The target was a Rieske domain-containing protein from Candidatus Marsarchaeota group 2, or possibly one domain of it. Its site combined strand and loop residues, with nonpolar side chains lying among acidic ones. The starting design was a helical minibinder of 83 residues. Every structure and binding effect described here was predicted by computation, and none was measured.

Target sequence: MLTWVRLCSLRELEDGKPKGFNVRGRDLVALRVGSMVYVCDRWCTHEQGDMGMGWVEGTVITCPDHGSQFDLAKGGKNVLGPDGEPAGSVADLHVFDVRVEGAEVNVDI

Starting binder: QRRRRRATAAKFRRKLARMPLAMIEHMLRKTAQRIRRLERRLARSRRRGGGSRRRTRRLERKLANARQVYRLLLEARRRKLRQ

Predicted starting complex, target first:
């Protein structure tokens, strides 16, 4: 499905700092890691914690509410569950396809 | 097949050491709320009588894990306040 929409300018993204967006009624978070940009759903799959307020190490983002962790470079795979529960104890965070063209970040939603 | 590594207290403690104080304090508030909710659910599960031992044990494990997380968050906050 070809539903590419403009998300933001690359200059709006600070390396390693997640930023929230609403595009076409979808709440999203973008994360820049070096030359890569990842885009995922804003709301944690556990209890809707705001991933835009999450803590980031590399490509792994930690939900601020109960510490669920998702690896955005691995399709949003849950790598640590809430309250220290094992990987896979909550659903993976949905990750969208991204194209960076010039200074523009586009997402396929 | 390789076994998936489980998260450990040591791994979690290392991640907490790198987090900002404000995030630690936020997580403390959310974890305290979750502990209270789990305590209420567990009390209800125990009152129903013997029909749900599996649910009660699951709630007990979740509560124990949440309490351990809370303790580690307090430890991390204390370390940051001393620095």
């Amino acid at each position: 499905m070809l539903t590419w929409v403009r998300l933001c300018s690359l200059r709006e993204l600070e390396d390693g700092k997640p930023k929230g967006f609403n595009v076409r009624g979808r709440d999203l978070v973008a994360l820049r890691v070096g030359s890569m940009v990842y885009v995922c759903d804003r709301w944690c799959t556990h209890e809707q914690g705001d991933m835009g307020m999450g803590w980031v190490e590399g490509t792994v983002i930690t939900c601020p509410d109960h510490g669920s962790q998702f690896d955005l470079a691995k399709g949003g795979k849950n790598v640590l569950g809430p309250d220290g529960e094992p990987a896979g104890s909550v659903a993976d965070l949905h990750v969208f396809d991204v194209r960076v063209e010039g200074a523009e970040v586009n997402v396929d939603i | 097949q390789r076994r998936r590594r489980r998260a450990t207290a040591a791994k979690f403690r290392r991640k907490l050491a790198r987090m900002p104080l404000a995030m630690i304090e936020h997580m403390l508030r959310k974890t305290a709320q979750r502990i209270r909710r789990l305590e209420r659910r567990l009390a209800r599960s125990r009152r129903r009588g013997g029909g749900s031992r599996r649910r009660t044990r699951r709630l007990e494990r979740k509560l124990a894990n949440a309490r351990q997380v809370y303790r580690l968050l307090l430890e991390a906050r204390r370390r940051k306040l001393r620095q």

Helix 2 of the binder supplied most of the initial interface. Its M23, H26 and M27 gathered around target P64, while K30, R34 and R37 formed salt bridges with acidic target loops. Helix 1 reached target E57, the following loop rested on target W55, and helix 3 met target D83 and E85. Each mutant was made from, and compared with, the best design so far, called the baseline.

The predicted effect of R37N was weaker binding. R37, in helix 2, had formed a salt bridge with target E47, and the mutant could not be placed reliably on the target. Short, neutral asparagine presumably could not replace that pairing, and arginine stayed.

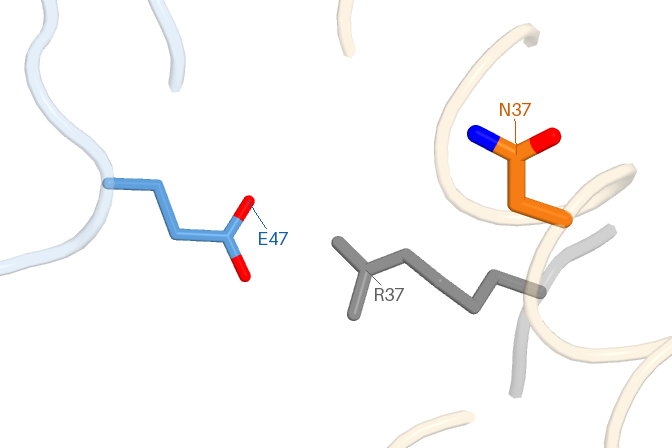
R37N beside target E47, with the old side chain in gray, the new one in orange and the target in blue. Dashes in these pictures mark polar contacts in a single prediction; the description keeps to bonds found in a majority of the models.

M23L read as a large gain in predicted affinity and became the baseline. In helix 2, methionine had lain against target W55, T62 and P64. Leucine kept W55 and P64, while binder K15 lost its contact with target Q69. These losses did not explain the gain, although the less flexible leucine may have settled into the nonpolar patch at a lower entropic cost.

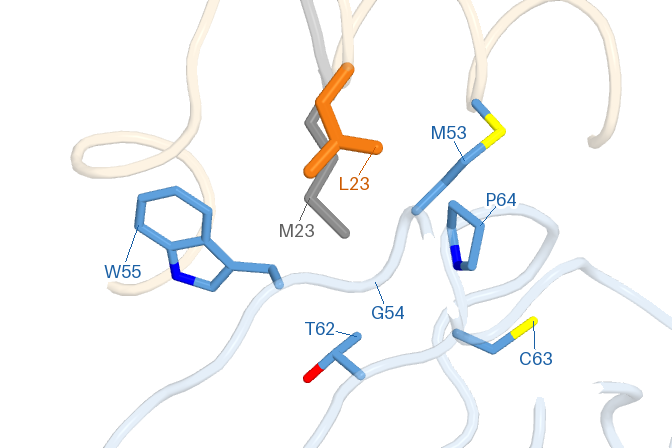
M23L with target W55, T62 and P64.

M27R was expected to make binding much weaker, and it was dropped. M27, a turn further along helix 2, had only grazed target P64 through G67, yet with arginine no dependable binding mode emerged. A charge so near the nonpolar patch may have been hard to accommodate.

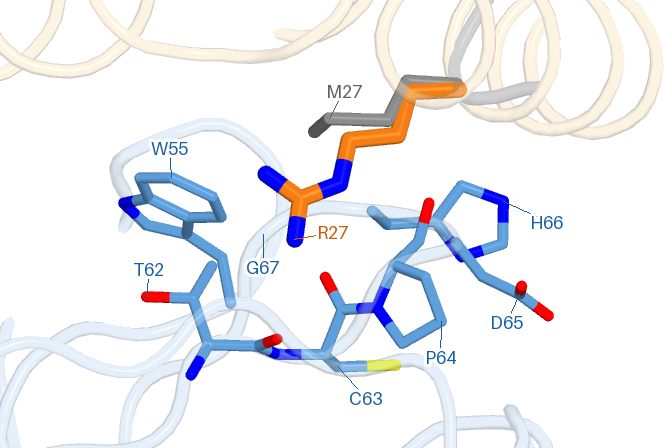
M27R laid onto the earlier design's pose, near target W55 and P64 through G67.

Predicted affinity increased following M19Q, which was carried forward. Glutamine in this loop position lay on target W55, as methionine had. Elsewhere, binder M27, R34 and K62 gained contacts with target W55, P82 and E85, respectively. Binder R18 lost its salt bridge to target E57, P20 left W55, and R34 lost its hydrogen bond to target H46. The benefit may have come from this broader resettling.

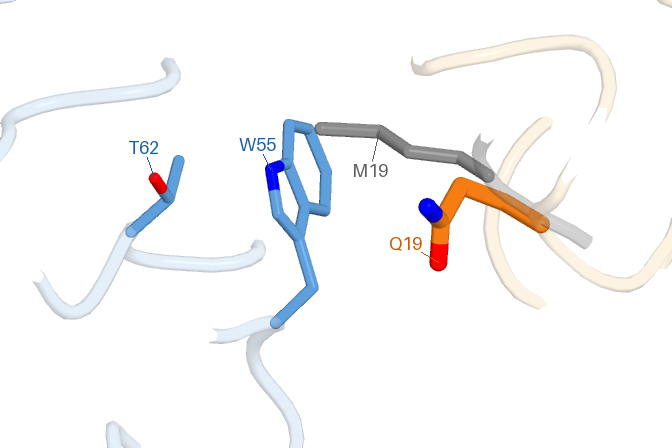
M19Q with target W55 and T62.

Tried again on the new baseline, M27R sharply lowered computed affinity and was discarded. Methionine's contact with target W55 gave way to a hydrogen bond from arginine to the backbone of target H66. Binder R18 and P20 recovered their earlier contacts, but R34, K62 and A66 lost their packing against target P82, E85 and D83, respectively. The new bond apparently could not repay the lost packing.

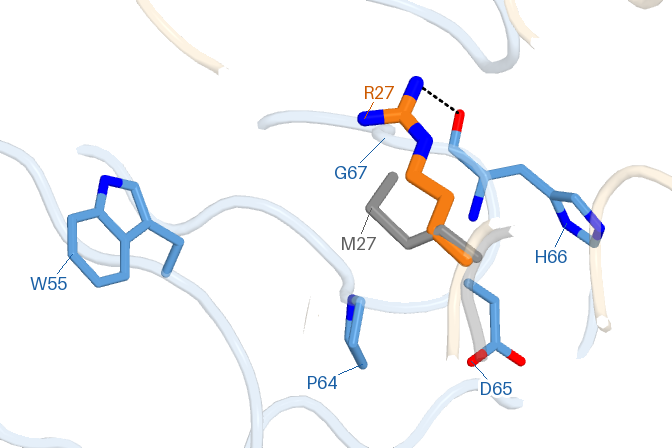
M27R with target W55, P64 and H66.

The predicted effect of R37E was much weaker binding, so arginine again remained. The salt bridge to target E47 was no longer possible, and the modelled complex was uncertain. Glutamate would have set like charges together, plausibly explaining why reversal cost more than neutralization had.

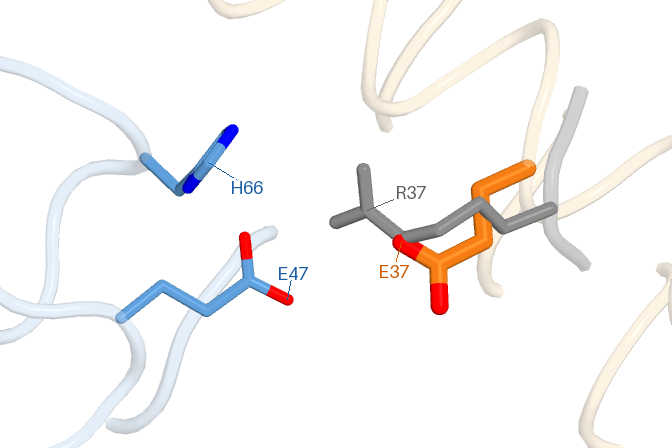
R37E with target E47 and H66.

The reading on L23I was a loss in modelled affinity, and leucine was retained. Isoleucine still touched target W55 but no longer P64, and the return of the salt bridge between binder R18 and target E57 did not compensate. Because the two side chains are isomers, shape seemed to matter, with leucine's branch further from the backbone better placed to span both rings.

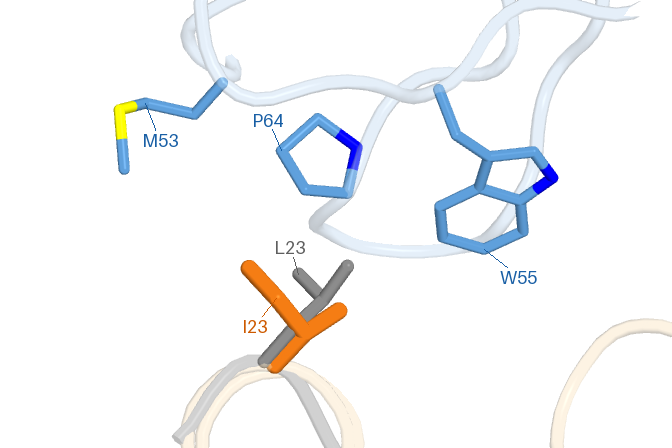
L23I with target M53, W55 and P64.

M27H was expected to make binding far weaker and was set aside. Methionine had rested on target W55, whereas the mutant had no well-defined position on the target. Together with the arginine results, this suggested that the position suited a pliable nonpolar chain better than a polar group.

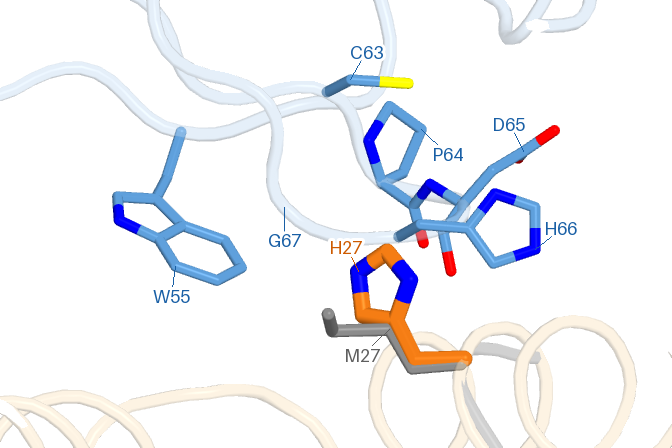
M27H laid onto the earlier design's pose, near target W55, P64 and H66.

Relative to the baseline, modelled affinity decreased steeply following Q19I, and glutamine stayed. It had lain against target W55, but the mutant's contacts could not be assigned with confidence. Methionine and glutamine are both unbranched near the backbone, so isoleucine's early branch may have fitted this loop poorly.

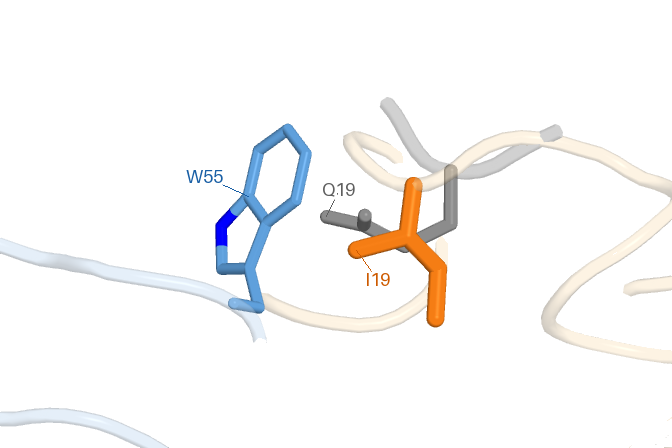
Q19I beside target W55.

F12Q lowered the binder's predicted affinity and was not kept. F12, in helix 1, had only brushed target W55, and glutamine made no lasting contact, although binder R18 regained target E57. The aromatic ring may have helped to shelter the edge of the interface or to support the binder's own fold.

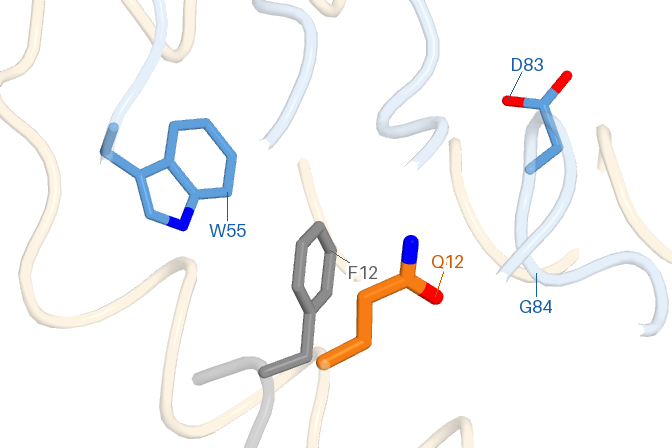
F12Q with target W55, D83 and G84.

The computed consequence of R34H was much weaker binding, which left the baseline unchanged. From helix 2, arginine had lain along target H46, H66 and P82 while forming salt bridges with D83 and E85. No trustworthy arrangement was found for the mutant. Histidine, shorter and mostly neutral, probably lacked both the reach and the charge for this role.

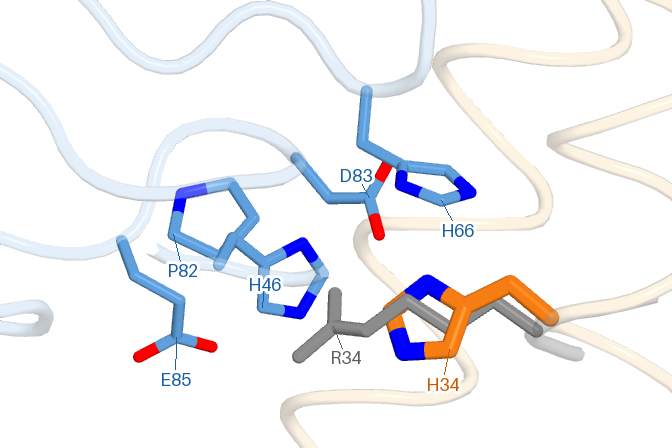
R34H among target H46, H66, P82, D83 and E85.

K62E registered as a large loss in predicted affinity and was rejected. K62, in helix 3, had leaned on target E85, and after the mutation the binder's placement became uncertain. As at position 37, repulsion between facing carboxylates was a reasonable inference.

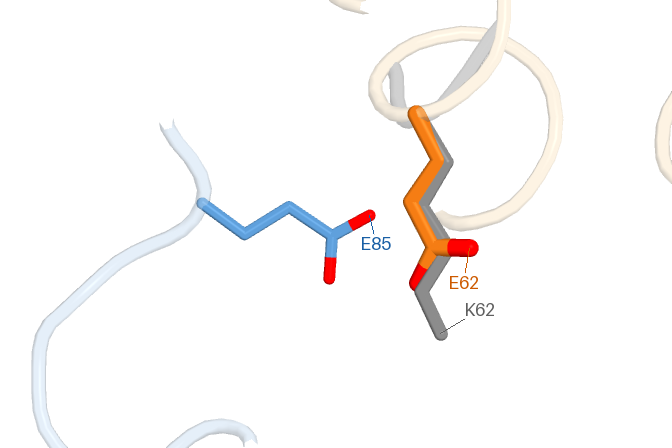
K62E laid onto the earlier design's pose, beside target E85.

R6P and K15E together were expected to make binding stronger, and both entered the baseline. Loop position 6 had no stable target contact before or after. In helix 1, E15 gave up lysine's salt bridge to target E57 and remained against that like charge, but it also reached target W55, while binder K11 took over the bridge. This exchange may have helped, or proline may have stiffened the loop, but neither mutation was tested alone.

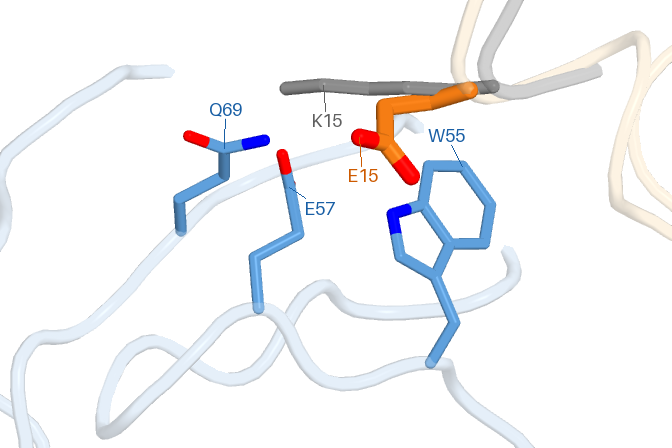
K15E with target W55, E57 and Q69.

Following R4K, computed affinity was roughly maintained, and the baseline stood. Neither residue at this loop position engaged the target steadily, and the positive charge was conserved.

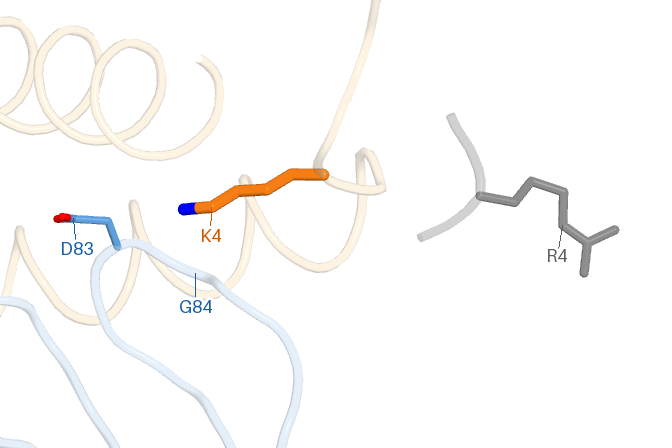
R4K, with the old binder laid onto the new pose and target D83 and G84 drawn.

R18A combined with L23F greatly lowered predicted affinity, and neither was adopted. R18, in helix 1, had held no persistent target contact in this baseline, whereas L23 had spanned target W55 and P64. The mutant found no convincing fit. Crowding by the larger phenylalanine was plausible, but an effect of R18A could not be excluded.

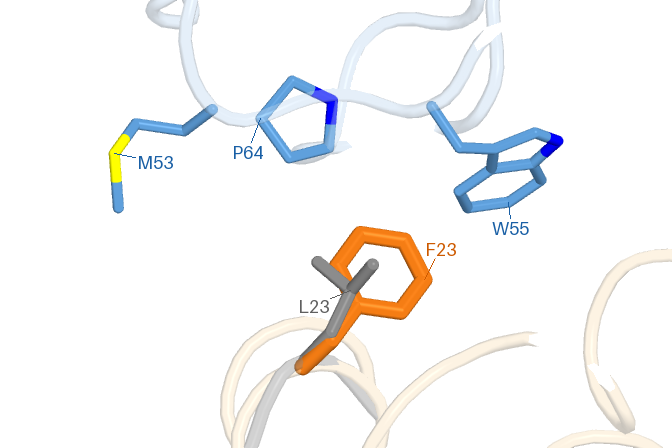
L23F laid onto the earlier design's pose, near target M53, W55 and P64.

The expected effect of K11G with R18L was far weaker binding, and this pair of helix 1 mutations was discarded. Glycine removed the salt bridge to target E57, and binder E15 lost contact with target W55. Position 18 stayed disengaged. The missing charge and glycine's tendency to loosen helices could both have contributed, although the role of R18L was not isolated.

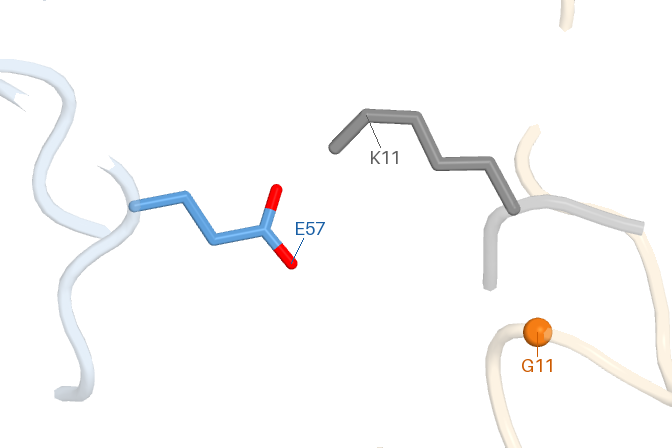
K11G beside target E57.

The best design carried R6P, K15E, M19Q and M23L. It was predicted to bind far better than the starting design, and its interface was modelled with confidence.

Final binder: QRRRRPATAAKFRRELARQPLALIEHMLRKTAQRIRRLERRLARSRRRGGGSRRRTRRLERKLANARQVYRLLLEARRRKLRQ

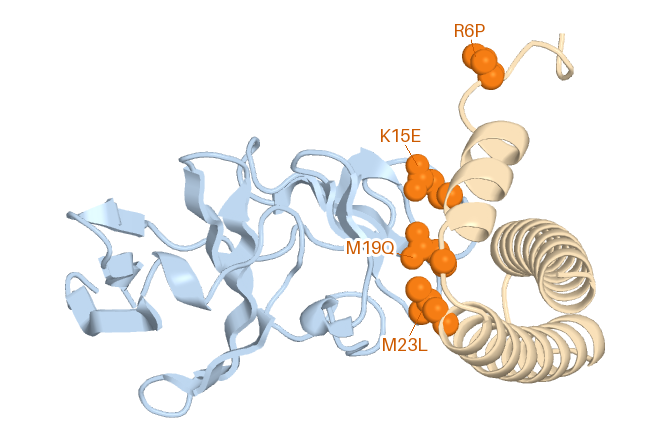
The whole final complex, with the target in pale blue, the binder in pale orange and the side chains that differ from the start as orange spheres.

Overall, the predictions favored a binder that covered target W55 and P64 with well-fitted nonpolar side chains, leucine at 23 and methionine at 27, flanked by phenylalanine at 12 and glutamine at 19. Toward the target's acids they favored long, positive side chains: R34 for D83 and E85, R37 for E47, K62 for E85 and, less certainly, K11 for E57. Binder H26 and K30 held target D65, and A66 and V69 lay on target D83, but these positions were never varied. The changes to avoid were polar replacements at 12 or 27, isoleucine at 19 or 23, possibly an aromatic ring at 23, shorter neutral residues at 34 or 37, and negative charge at 37 or 62.